# Substitutions in a minibinder against a DMP19 domain protein

The target was a DNA mimic protein DMP19 C-terminal domain-containing protein from Bacteroidota.

Target sequence: MQQDEQRKAFDDYSYKLVEKLFSQHEGKLDKLSEKEQEVVRIWRLEADMYNGGFLQYFCNWGYDNFLETQKILQQLGAVKCLQIITEYESTIAVVQDDERLTALWDIPKYLGDYLTVEQEQRLEELDNLYWDNPDDLQLLCYNYYLKPNE

Starting binder sequence: FIRPMSAEALGVYLVDFYYHYMENGPFGIGDITEEEKKEELERFKEELEKALEEAKKEGIDLEELAESALEYAEAAGEKEAAEFAKSQLEKVQ

This is the structural model for those sequences.
């Protein structure tokens, strides 16, 4: 199987697991196997990263889901993606105690009060670095979750 | 945008993060209050309307998007979200 077919196979598999999550398990992630849960968490990261970048991902899923996703990226050897999202989160963490926050989606409203121009430019750079797909995440995931063991 | 989603994938994506907030509240942890549930439902409605408007501009299948959101909201047991998705589906049929 060519690498592009392997990347597509992982993308199709991850989408089908999210479908299974709802059709069979009422959206309850803990009803999936541990490996299936990891794939759904990767799907969630990717869906938000490519629709709005890390800030969208974090505002949708929050810190605890971010921590679980870091563990998965480490397991996969996706070290560049891991470094990118870790730096992004550490930069935006400065807003977490702002009394104006009533929801995660308030973060974009107030984050600019805390960041320098250089930090804002760095956040844009981090999203662009992630979008370059520096670890070839789909291929790493195919090899980890789908490739037959020897 | 590097990896476009299909209309069906957009529908399940909207329901997936909405369901997460219904279970975990506006900070993604803890118990959700009744007022927070109402706010997340209104956010879901707004996001589905925005997704349908953007899909119209991009030539993405509106009926398939709305059907997907309806199917997965029903599968998650989210009755009010499903009713809204159904109303949106009826508008595009």
């Amino acid at each position: 199987m060519q690498q592009d077919e392997q990347r597509k196979a992982f993308d199709d598999y991850s989408y089908k697991l999210v479908e299974k999550l709802f059709s069979q398990h009422e959206g309850k992630l803990d009803k999936l196997s541990e490996k299936e849960q990891e794939v759904v968490r990767i799907w969630r990261l990717e869906a938000d990263m490519y629709n709005g970048g890390f800030l969208q991902y974090f505002c949708n899923w929050g810190y605890d889901n971010f921590l679980e996703t870091q563990k998965i990226l480490q397991q996969l050897g996706a070290v560049k993606c891991l470094q990118i999202i870790t730096e992004y989160e550490s930069t935006i963490a400065v807003v977490q105690d702002d009394e104006r926050l009533t929801a995660l989606w308030d973060i974009p409203k107030y984050l600019g009060d805390y960041l320098t121009v250089e930090q804002e430019q760095r956040l844009e750079e981090l999203d662009n670095l992630y979008w370059d797909n520096p670890d070839d995440l789909q291929l790493l995931c195919y090899n980890y979750y789908l490739k037959p063991n020897e | 945008f590097i990896r476009p989603m299909s209309a069906e994938a957009l529908g399940v994506y909207l329901v997936d993060f909405y369901y997460h907030y219904m279970e975990n509240g506006p900070f993604g942890i803890g118990d959700i209050t009744e007022e927070e549930k109402k706010e997340e439902l209104e956010r879901f409605k707004e996001e589905l309307e925005k997704a349908l408007e953007e899909a119209k501009k991009e030539g993405i299948d509106l009926e398939e998007l709305a059907e997907s959101a309806l199917e997965y909201a029903e599968a998650a047991g989210e009755k009010e979200a499903a009713e809204f998705a159904k109303s949106q589906l009826e508008k595009v049929q």

However plausible they look, the structures and binding effects described here were computed, not measured.

## Round 1: Glu8Gln + Arg43Ala

Versus the starting binder, the first parent sequence, the Glu8Gln + Arg43Ala variant was predicted to be a far weaker binder. Binder Glu8, in helix 1, had rested against target Tyr15 and hydrogen bonded to it, despite the like charge of target Glu19 nearby. Binder Arg43, in helix 2, had leaned on target Trp105.

Glutamine might have eased the charge repulsion, but the variant could not be placed reliably on the target. Neither substitution could be blamed individually, and both were dropped.

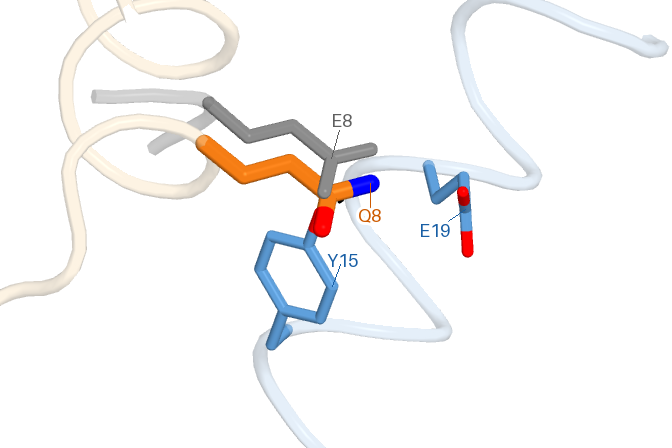
Binder Glu8Gln beside target Tyr15 and Glu19, with the old side chain in gray, the new one in orange and target residues in blue. Only one of the repeated predictions is pictured each time, with dashes for its possible hydrogen bonds; a bond that most other predictions lack is treated as absent in the text.

## Round 2: Asp16Val + Phe27Thr

Modelled binding moved sharply downward after Asp16Val + Phe27Thr, so the parent sequence stayed. Binder Asp16, in helix 1, had formed a salt bridge with target Arg44 while touching target Phe22 and Trp61. The binder's loop residue Phe27 had covered the target stretch from Leu101 to Leu104.

No dependable bound structure emerged. Losing the charge, the broad aromatic surface or both could have been responsible.

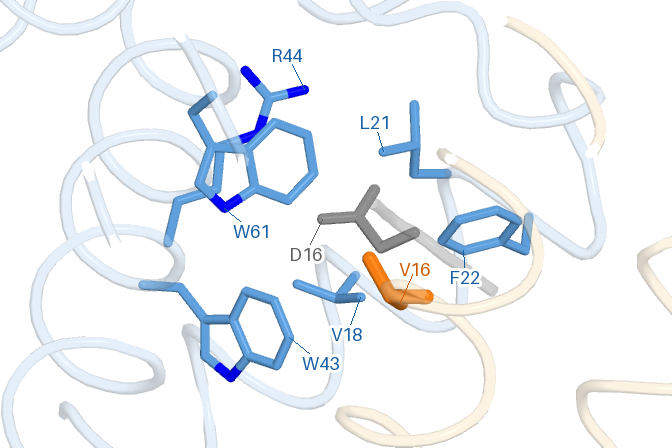
Binder Asp16Val among target Phe22, Trp43, Arg44 and Trp61.

## Round 3: His20Tyr

With His20Tyr, the binder was expected to bind the target far worse, and the substitution was discarded. Binder His20, in helix 1, had sat against target Trp61. The larger tyrosine may not have fitted there, although the variant's placement was too uncertain to show a cause.

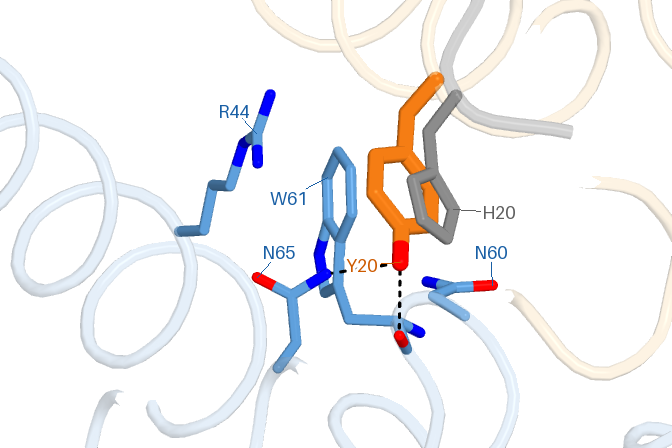
Binder His20Tyr near target Arg44, Asn60, Trp61 and Asn65.

## Round 4: Glu8His

The binder with Glu8His fell far short of the parent sequence in the prediction and was not kept. Histidine replaced the carboxylate that had hydrogen bonded to target Tyr15, and no convincing complex resulted. Since this substitution came alone, it suggested that glutamate's contact with the tyrosine was worth more than any relief from repulsion by target Glu19.

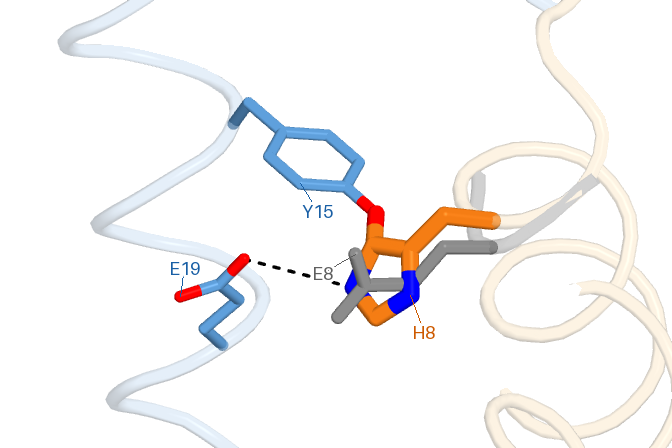
Binder Glu8His next to target Tyr15 and Glu19.

## Round 5: Ile2Phe + Pro26Trp

Against the parent sequence, Ile2Phe + Pro26Trp was computed to be much the weaker binder, and the pair was set aside. Binder Ile2, in the N-terminal loop, had contacted target Tyr50 and Trp131. Binder Pro26, in the loop after helix 1, had rested on target Ala103 and shared a backbone hydrogen bond with target Leu104.

Both replacements added bulk, and removing proline could also have loosened its loop. Without a trustworthy bound structure, these remained guesses.

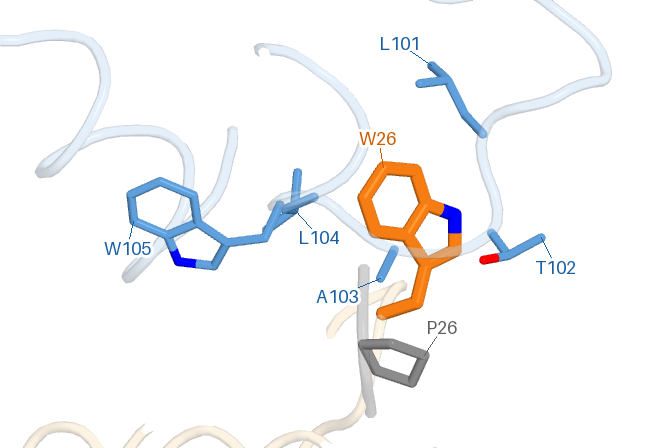
Binder Pro26Trp alongside the target segment from Leu101 to Trp105.

## Round 6: Tyr19His

Predicted binding moved strongly upward after Tyr19His, and this variant became the parent sequence. Binder Tyr19, in helix 1, had touched target Phe22 and Gly27 and hydrogen bonded to the backbone of target Glu26. Histidine kept that bond and the glycine contact but no longer lay against the phenylalanine.

Elsewhere, binder Tyr13 gained a hydrogen bond to target Asn51, and binder Glu23 formed a salt bridge with target Lys28. Perhaps the shorter ring satisfied the same backbone partner while letting the helix settle more comfortably.

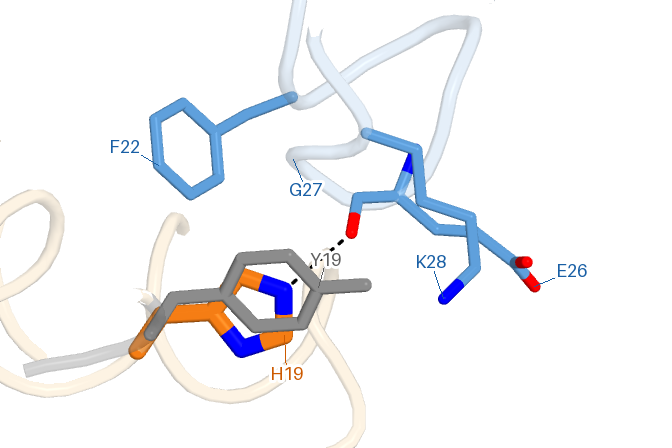
Binder Tyr19His with target Phe22, Glu26, Gly27 and Lys28.

## Round 7: Val12Leu + Phe17Leu

With Val12Leu + Phe17Leu, the binder was predicted to bind better, and both helix 1 substitutions were carried forward. Binder Val12 had touched target Val18, Phe22 and Trp43. Leucine gave up the tryptophan but also reached target Tyr15 and Glu19. Binder Leu17 retained the phenylalanine's contact with target Asn60 and added target Trp61.

Binder His19 now met target Phe22, binder Tyr21 hydrogen bonded to the backbone of target Cys59, and binder Tyr13 traded its bond to target Asn51 for one to Asn60. The salt bridge to target Lys28 disappeared. Better nonpolar fit was a plausible explanation, but neither leucine could be credited alone.

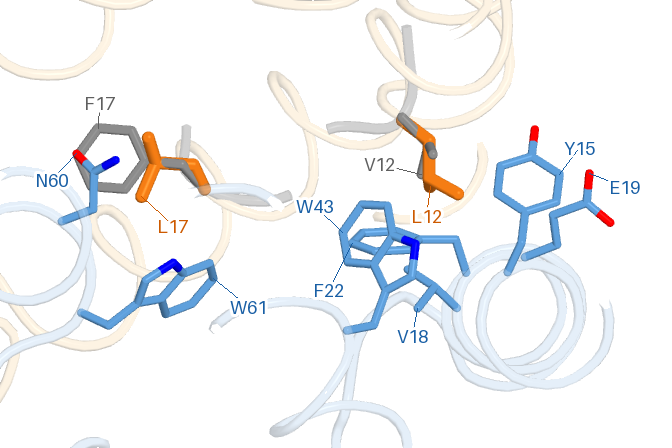
Binder Val12Leu + Phe17Leu with target Tyr15, Val18, Phe22, Asn60 and Trp61.

## Round 8: Ile2Val

The binder with Ile2Val roughly matched the parent sequence in modelled binding, so Ile2 stayed. Isoleucine had lain against target Tyr50 and Trp131, whereas the shorter valine only grazed the tyrosine. Close packing at this loop position apparently contributed little.

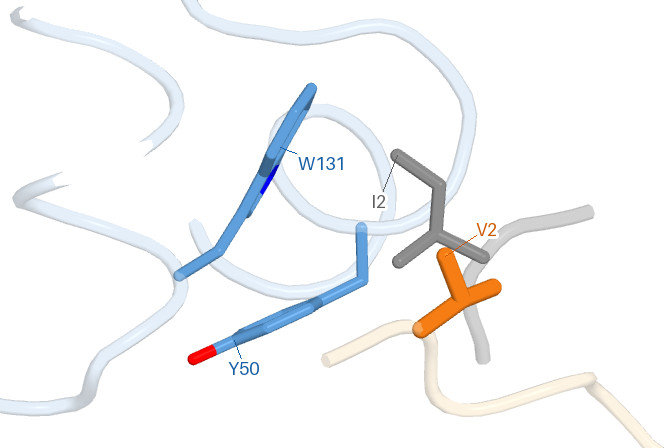
Binder Ile2Val beside target Tyr50 and Trp131.

## Round 9: Tyr13Phe + Leu17Arg

Versus the parent sequence, Tyr13Phe + Leu17Arg was predicted to be about as good a binder and was not adopted. Binder Tyr13, in helix 1, had nestled against target Trp43, Ala47 and Asp48, with hydrogen bonds to target Asp48, Gln56 and Asn60. Phenylalanine kept the packing and also touched target Asn51, but had no hydroxyl for those bonds.

Binder Arg17 preserved leucine's contacts with target Asn60 and Trp61 and added a salt bridge to target Asp48. Binder Tyr21 lost its bond to the backbone of target Asn60 and met target Trp105. Either the hydroxyl was dispensable or the new contacts compensated for it.

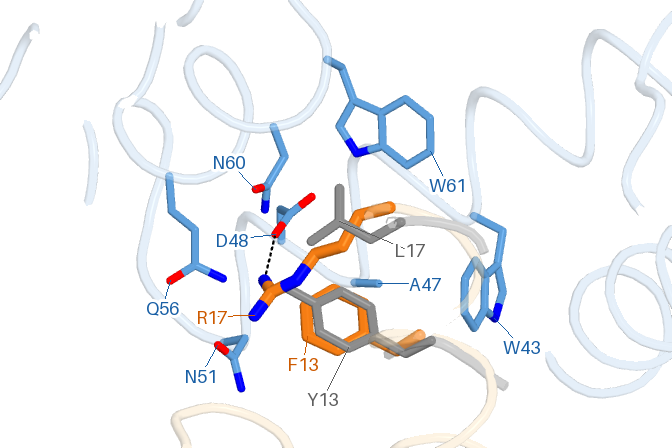
Binder Tyr13Phe + Leu17Arg among target Trp43, Asp48, Gln56, Asn60 and Trp61.

## Round 10: Ile2Lys + Arg3Lys

Computed binding moved neither clearly up nor down after Ile2Lys + Arg3Lys, leaving the parent sequence in place. Binder Lys2 touched target Tyr50 and Trp131 as isoleucine had, presumably through its hydrocarbon stem.

Binder Arg3 had made salt bridges with target Asp11 and Glu46, plus packing and a backbone hydrogen bond with target Tyr50. Lysine kept only the packing. Those polar contacts seemed to add little, as often happens where water competes for them.

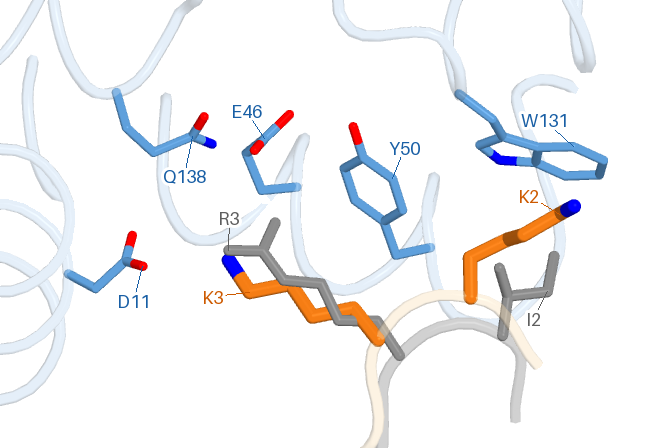
Binder Ile2Lys + Arg3Lys with target Asp11, Glu46, Tyr50 and Trp131.

## Round 11: Tyr13Gln

With Tyr13Gln, the binder was expected to bind worse, so tyrosine was retained. Binder Gln13 still touched target Trp43 and Ala47 and hydrogen bonded to target Asp48. However, it lost the packing against that aspartate and the bonds to target Gln56 and Asn60.

A new contact between binder Met5 and target Trp43 did not make up the difference. A slim, flexible amide probably filled this site less well than an aromatic ring.

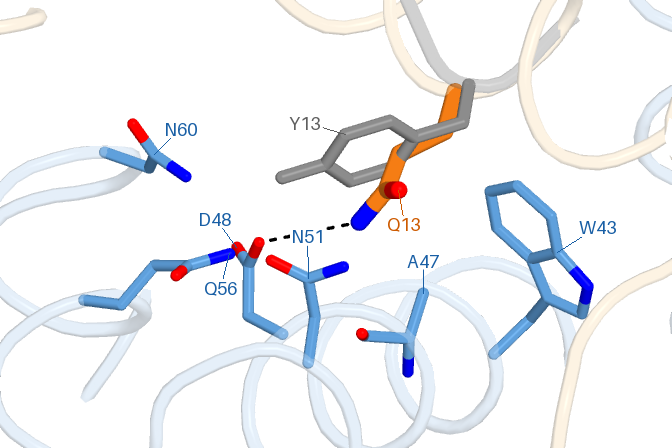
Binder Tyr13Gln near target Trp43, Ala47, Asp48, Gln56 and Asn60.

## Round 12: Arg43Ala

The binder with Arg43Ala was predicted to perform about as well as the parent sequence, which stayed unchanged. Binder Arg43 had hydrogen bonded to target Asn60 and leaned on target Trp105, while alanine made no lasting contact.

This helix 2 side chain therefore looked dispensable. That cast suspicion on Glu8Gln in round 1, although the parent sequence had changed since then.

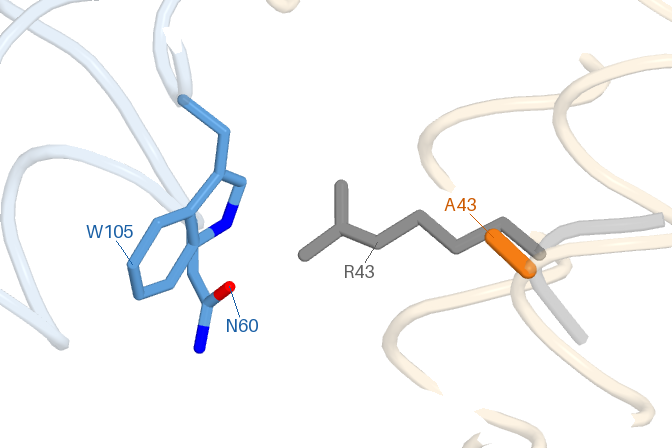
Binder Arg43Ala beside target Asn60 and Trp105.

## Round 13: Tyr13Thr

Compared with the parent sequence, Tyr13Thr was modelled as a far weaker binder and was rejected. Binder Thr13 only brushed target Trp43 and Ala47, and none of tyrosine's hydrogen bonds survived.

The variants at this position suggested that reach and packing surface mattered. Phenylalanine was tolerated alongside binder Arg17, glutamine carried a cost, and short, branched threonine carried a much larger one.

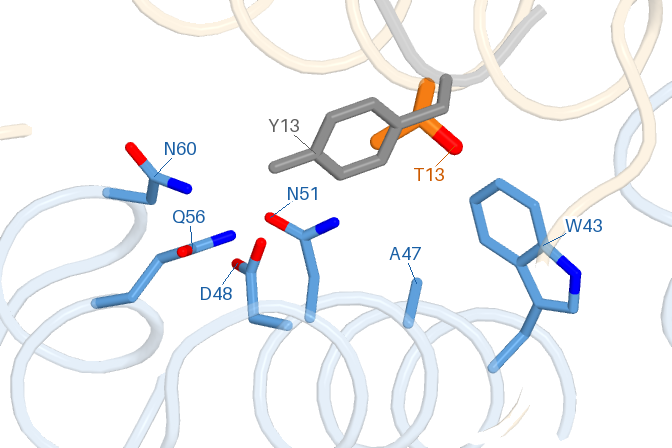
Binder Tyr13Thr with target Trp43, Ala47, Asp48, Gln56 and Asn60.

## Round 14: Leu12Ala

Predicted binding stayed about level after Leu12Ala, and the parent sequence kept its leucine. Binder Leu12 had spanned target Tyr15, Val18, Glu19 and Phe22, whereas alanine made only glancing contact with target Tyr15, Val18 and Trp43. Binder His19 also lost touch with target Phe22.

However, binder Tyr72, in helix 3, gained a hydrogen bond to target Tyr15 and packing against target Val18. It may have compensated for the missing bulk.

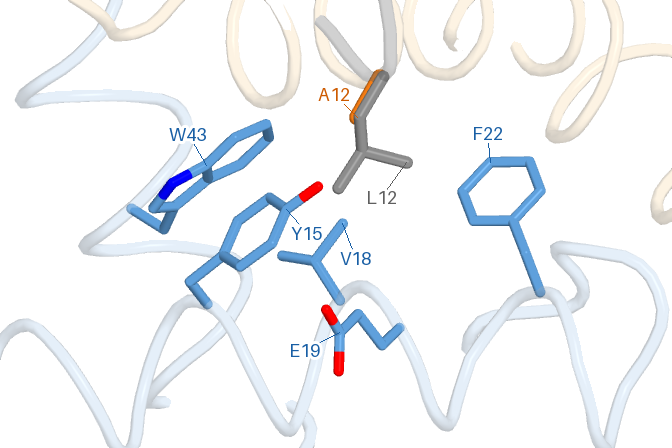
Binder Leu12Ala among target Tyr15, Val18, Glu19, Phe22 and Trp43.

## Round 15: Asp16Gly

With Asp16Gly, the binder was computed to bind far worse, and the substitution was dropped. Glycine lost the salt bridge to target Arg44 and scarcely reached target Phe22 and Trp61. Binder Val15 and Ala75 also came away from target Phe22, and binder Ile2 from target Trp131, although binder His20 gained a hydrogen bond to the backbone of target Trp61.

Together with round 2, this pointed to a need for the acidic side chain. Glycine's flexibility may also have unsettled helix 1.

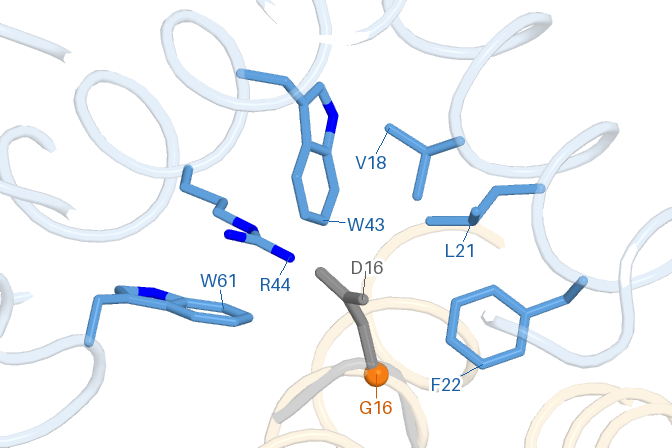
Binder Asp16Gly near target Phe22, Trp43, Arg44 and Trp61.

## Round 16: Leu17Val + Tyr21Arg

The binder with Leu17Val + Tyr21Arg was predicted to outbind the parent sequence and replaced it. Binder Val17 kept leucine's contacts with target Asn60 and Trp61. One turn along helix 1, binder Tyr21 had touched target Asn60 and hydrogen bonded to the backbones of target Cys59 and Asn60. Arginine retained only the bond to the cysteine.

The new contacts appeared elsewhere: binder His20 hydrogen bonded to target Asn65, and binder Glu23 regained its salt bridge with target Lys28. The helix may have shifted favorably, but the substituted residues' own contacts did not explain the gain, and their effects were not separated.

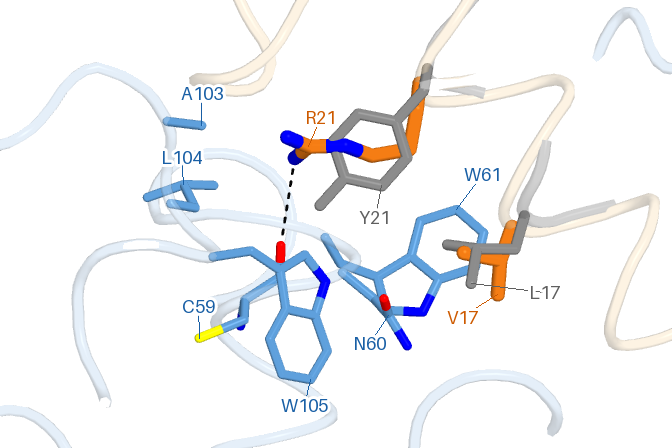
Binder Leu17Val + Tyr21Arg with target Cys59, Asn60, Trp61 and Trp105.

## Round 17: Met5Ile

Versus the parent sequence, Met5Ile was expected to be about an equally good binder and was not carried forward. The binder's loop residue Met5 had only skimmed target Ala47 and Asn51, and isoleucine made no consistent contact. Binder Arg3 lost its salt bridge to target Asp11, again suggesting that this pairing mattered little.

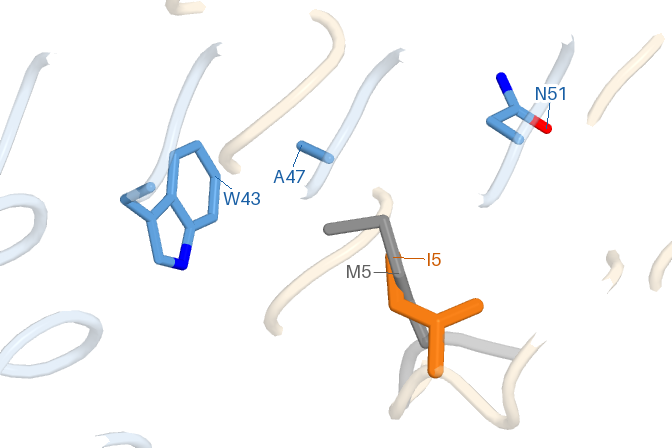
Binder Met5Ile near target Trp43, Ala47 and Asn51.

## Round 18: Phe1Met

Modelled binding showed no clear movement after Phe1Met, so the parent sequence stood. Both side chains rested against target Asn51, and the binder's N-terminal position apparently did not need an aromatic ring.

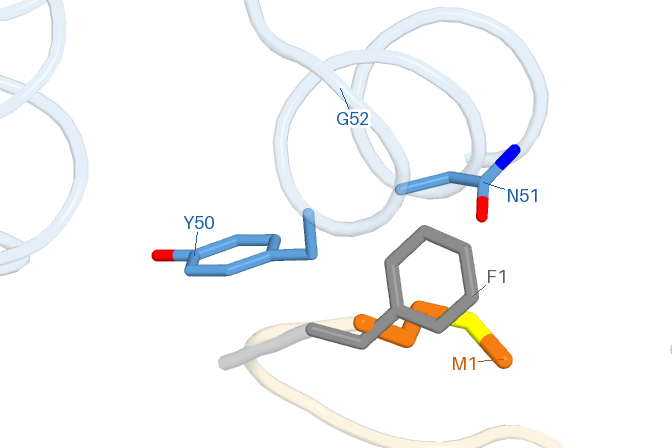
Binder Phe1Met beside target Tyr50, Asn51 and Gly52.

## Val12Leu + Phe17Val + Tyr19His + Tyr21Arg

The best design overall was the round 16 variant, carrying Val12Leu + Phe17Val + Tyr19His + Tyr21Arg relative to the start. It was predicted to bind far better than the starting binder, with a confidently modelled interface.

Final binder sequence: FIRPMSAEALGLYLVDVYHHRMENGPFGIGDITEEEKKEELERFKEELEKALEEAKKEGIDLEELAESALEYAEAAGEKEAAEFAKSQLEKVQ

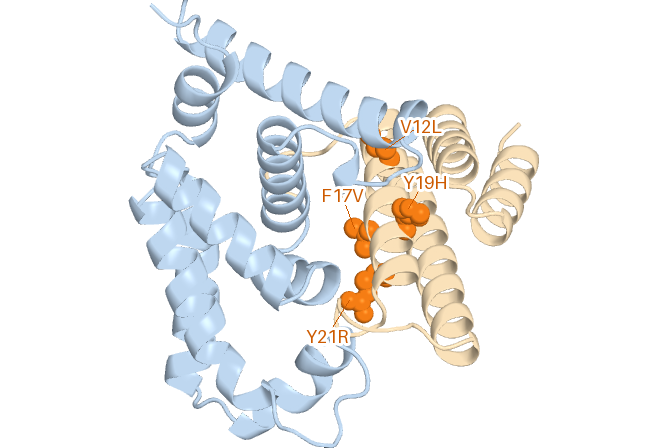
The whole final complex, with the target in pale blue, the binder in pale orange and side chains that differ from the start as orange spheres.

## What this target wanted from a binder

The predictions favored an interface carried by binder helix 1. They preferred an aromatic ring at binder position 13 against target Trp43, Ala47 and Asp48, and aspartate at position 16 opposite target Arg44. They also favored binder Glu8 beside target Tyr15, binder His19 at the backbone of target Glu26, and binder His20 against target Trp61.

Aliphatic residues at binder position 17 and arginine at 21 featured in predicted gains, though only within paired substitutions. Binder positions 1, 2, 3, 5, 12 and 43 each tolerated at least one replacement. Binder Pro26 and Phe27 seemed worth preserving against target Leu101 to Leu104, although neither was changed alone.

The predictions argued against shortening binder Tyr13 to a nonaromatic residue, removing the acids at positions 8 and 16, or using tyrosine at 19 or 20. They rewarded side chains of suitable size and chemistry along helix 1 more than salt bridges at the binder's N-terminus.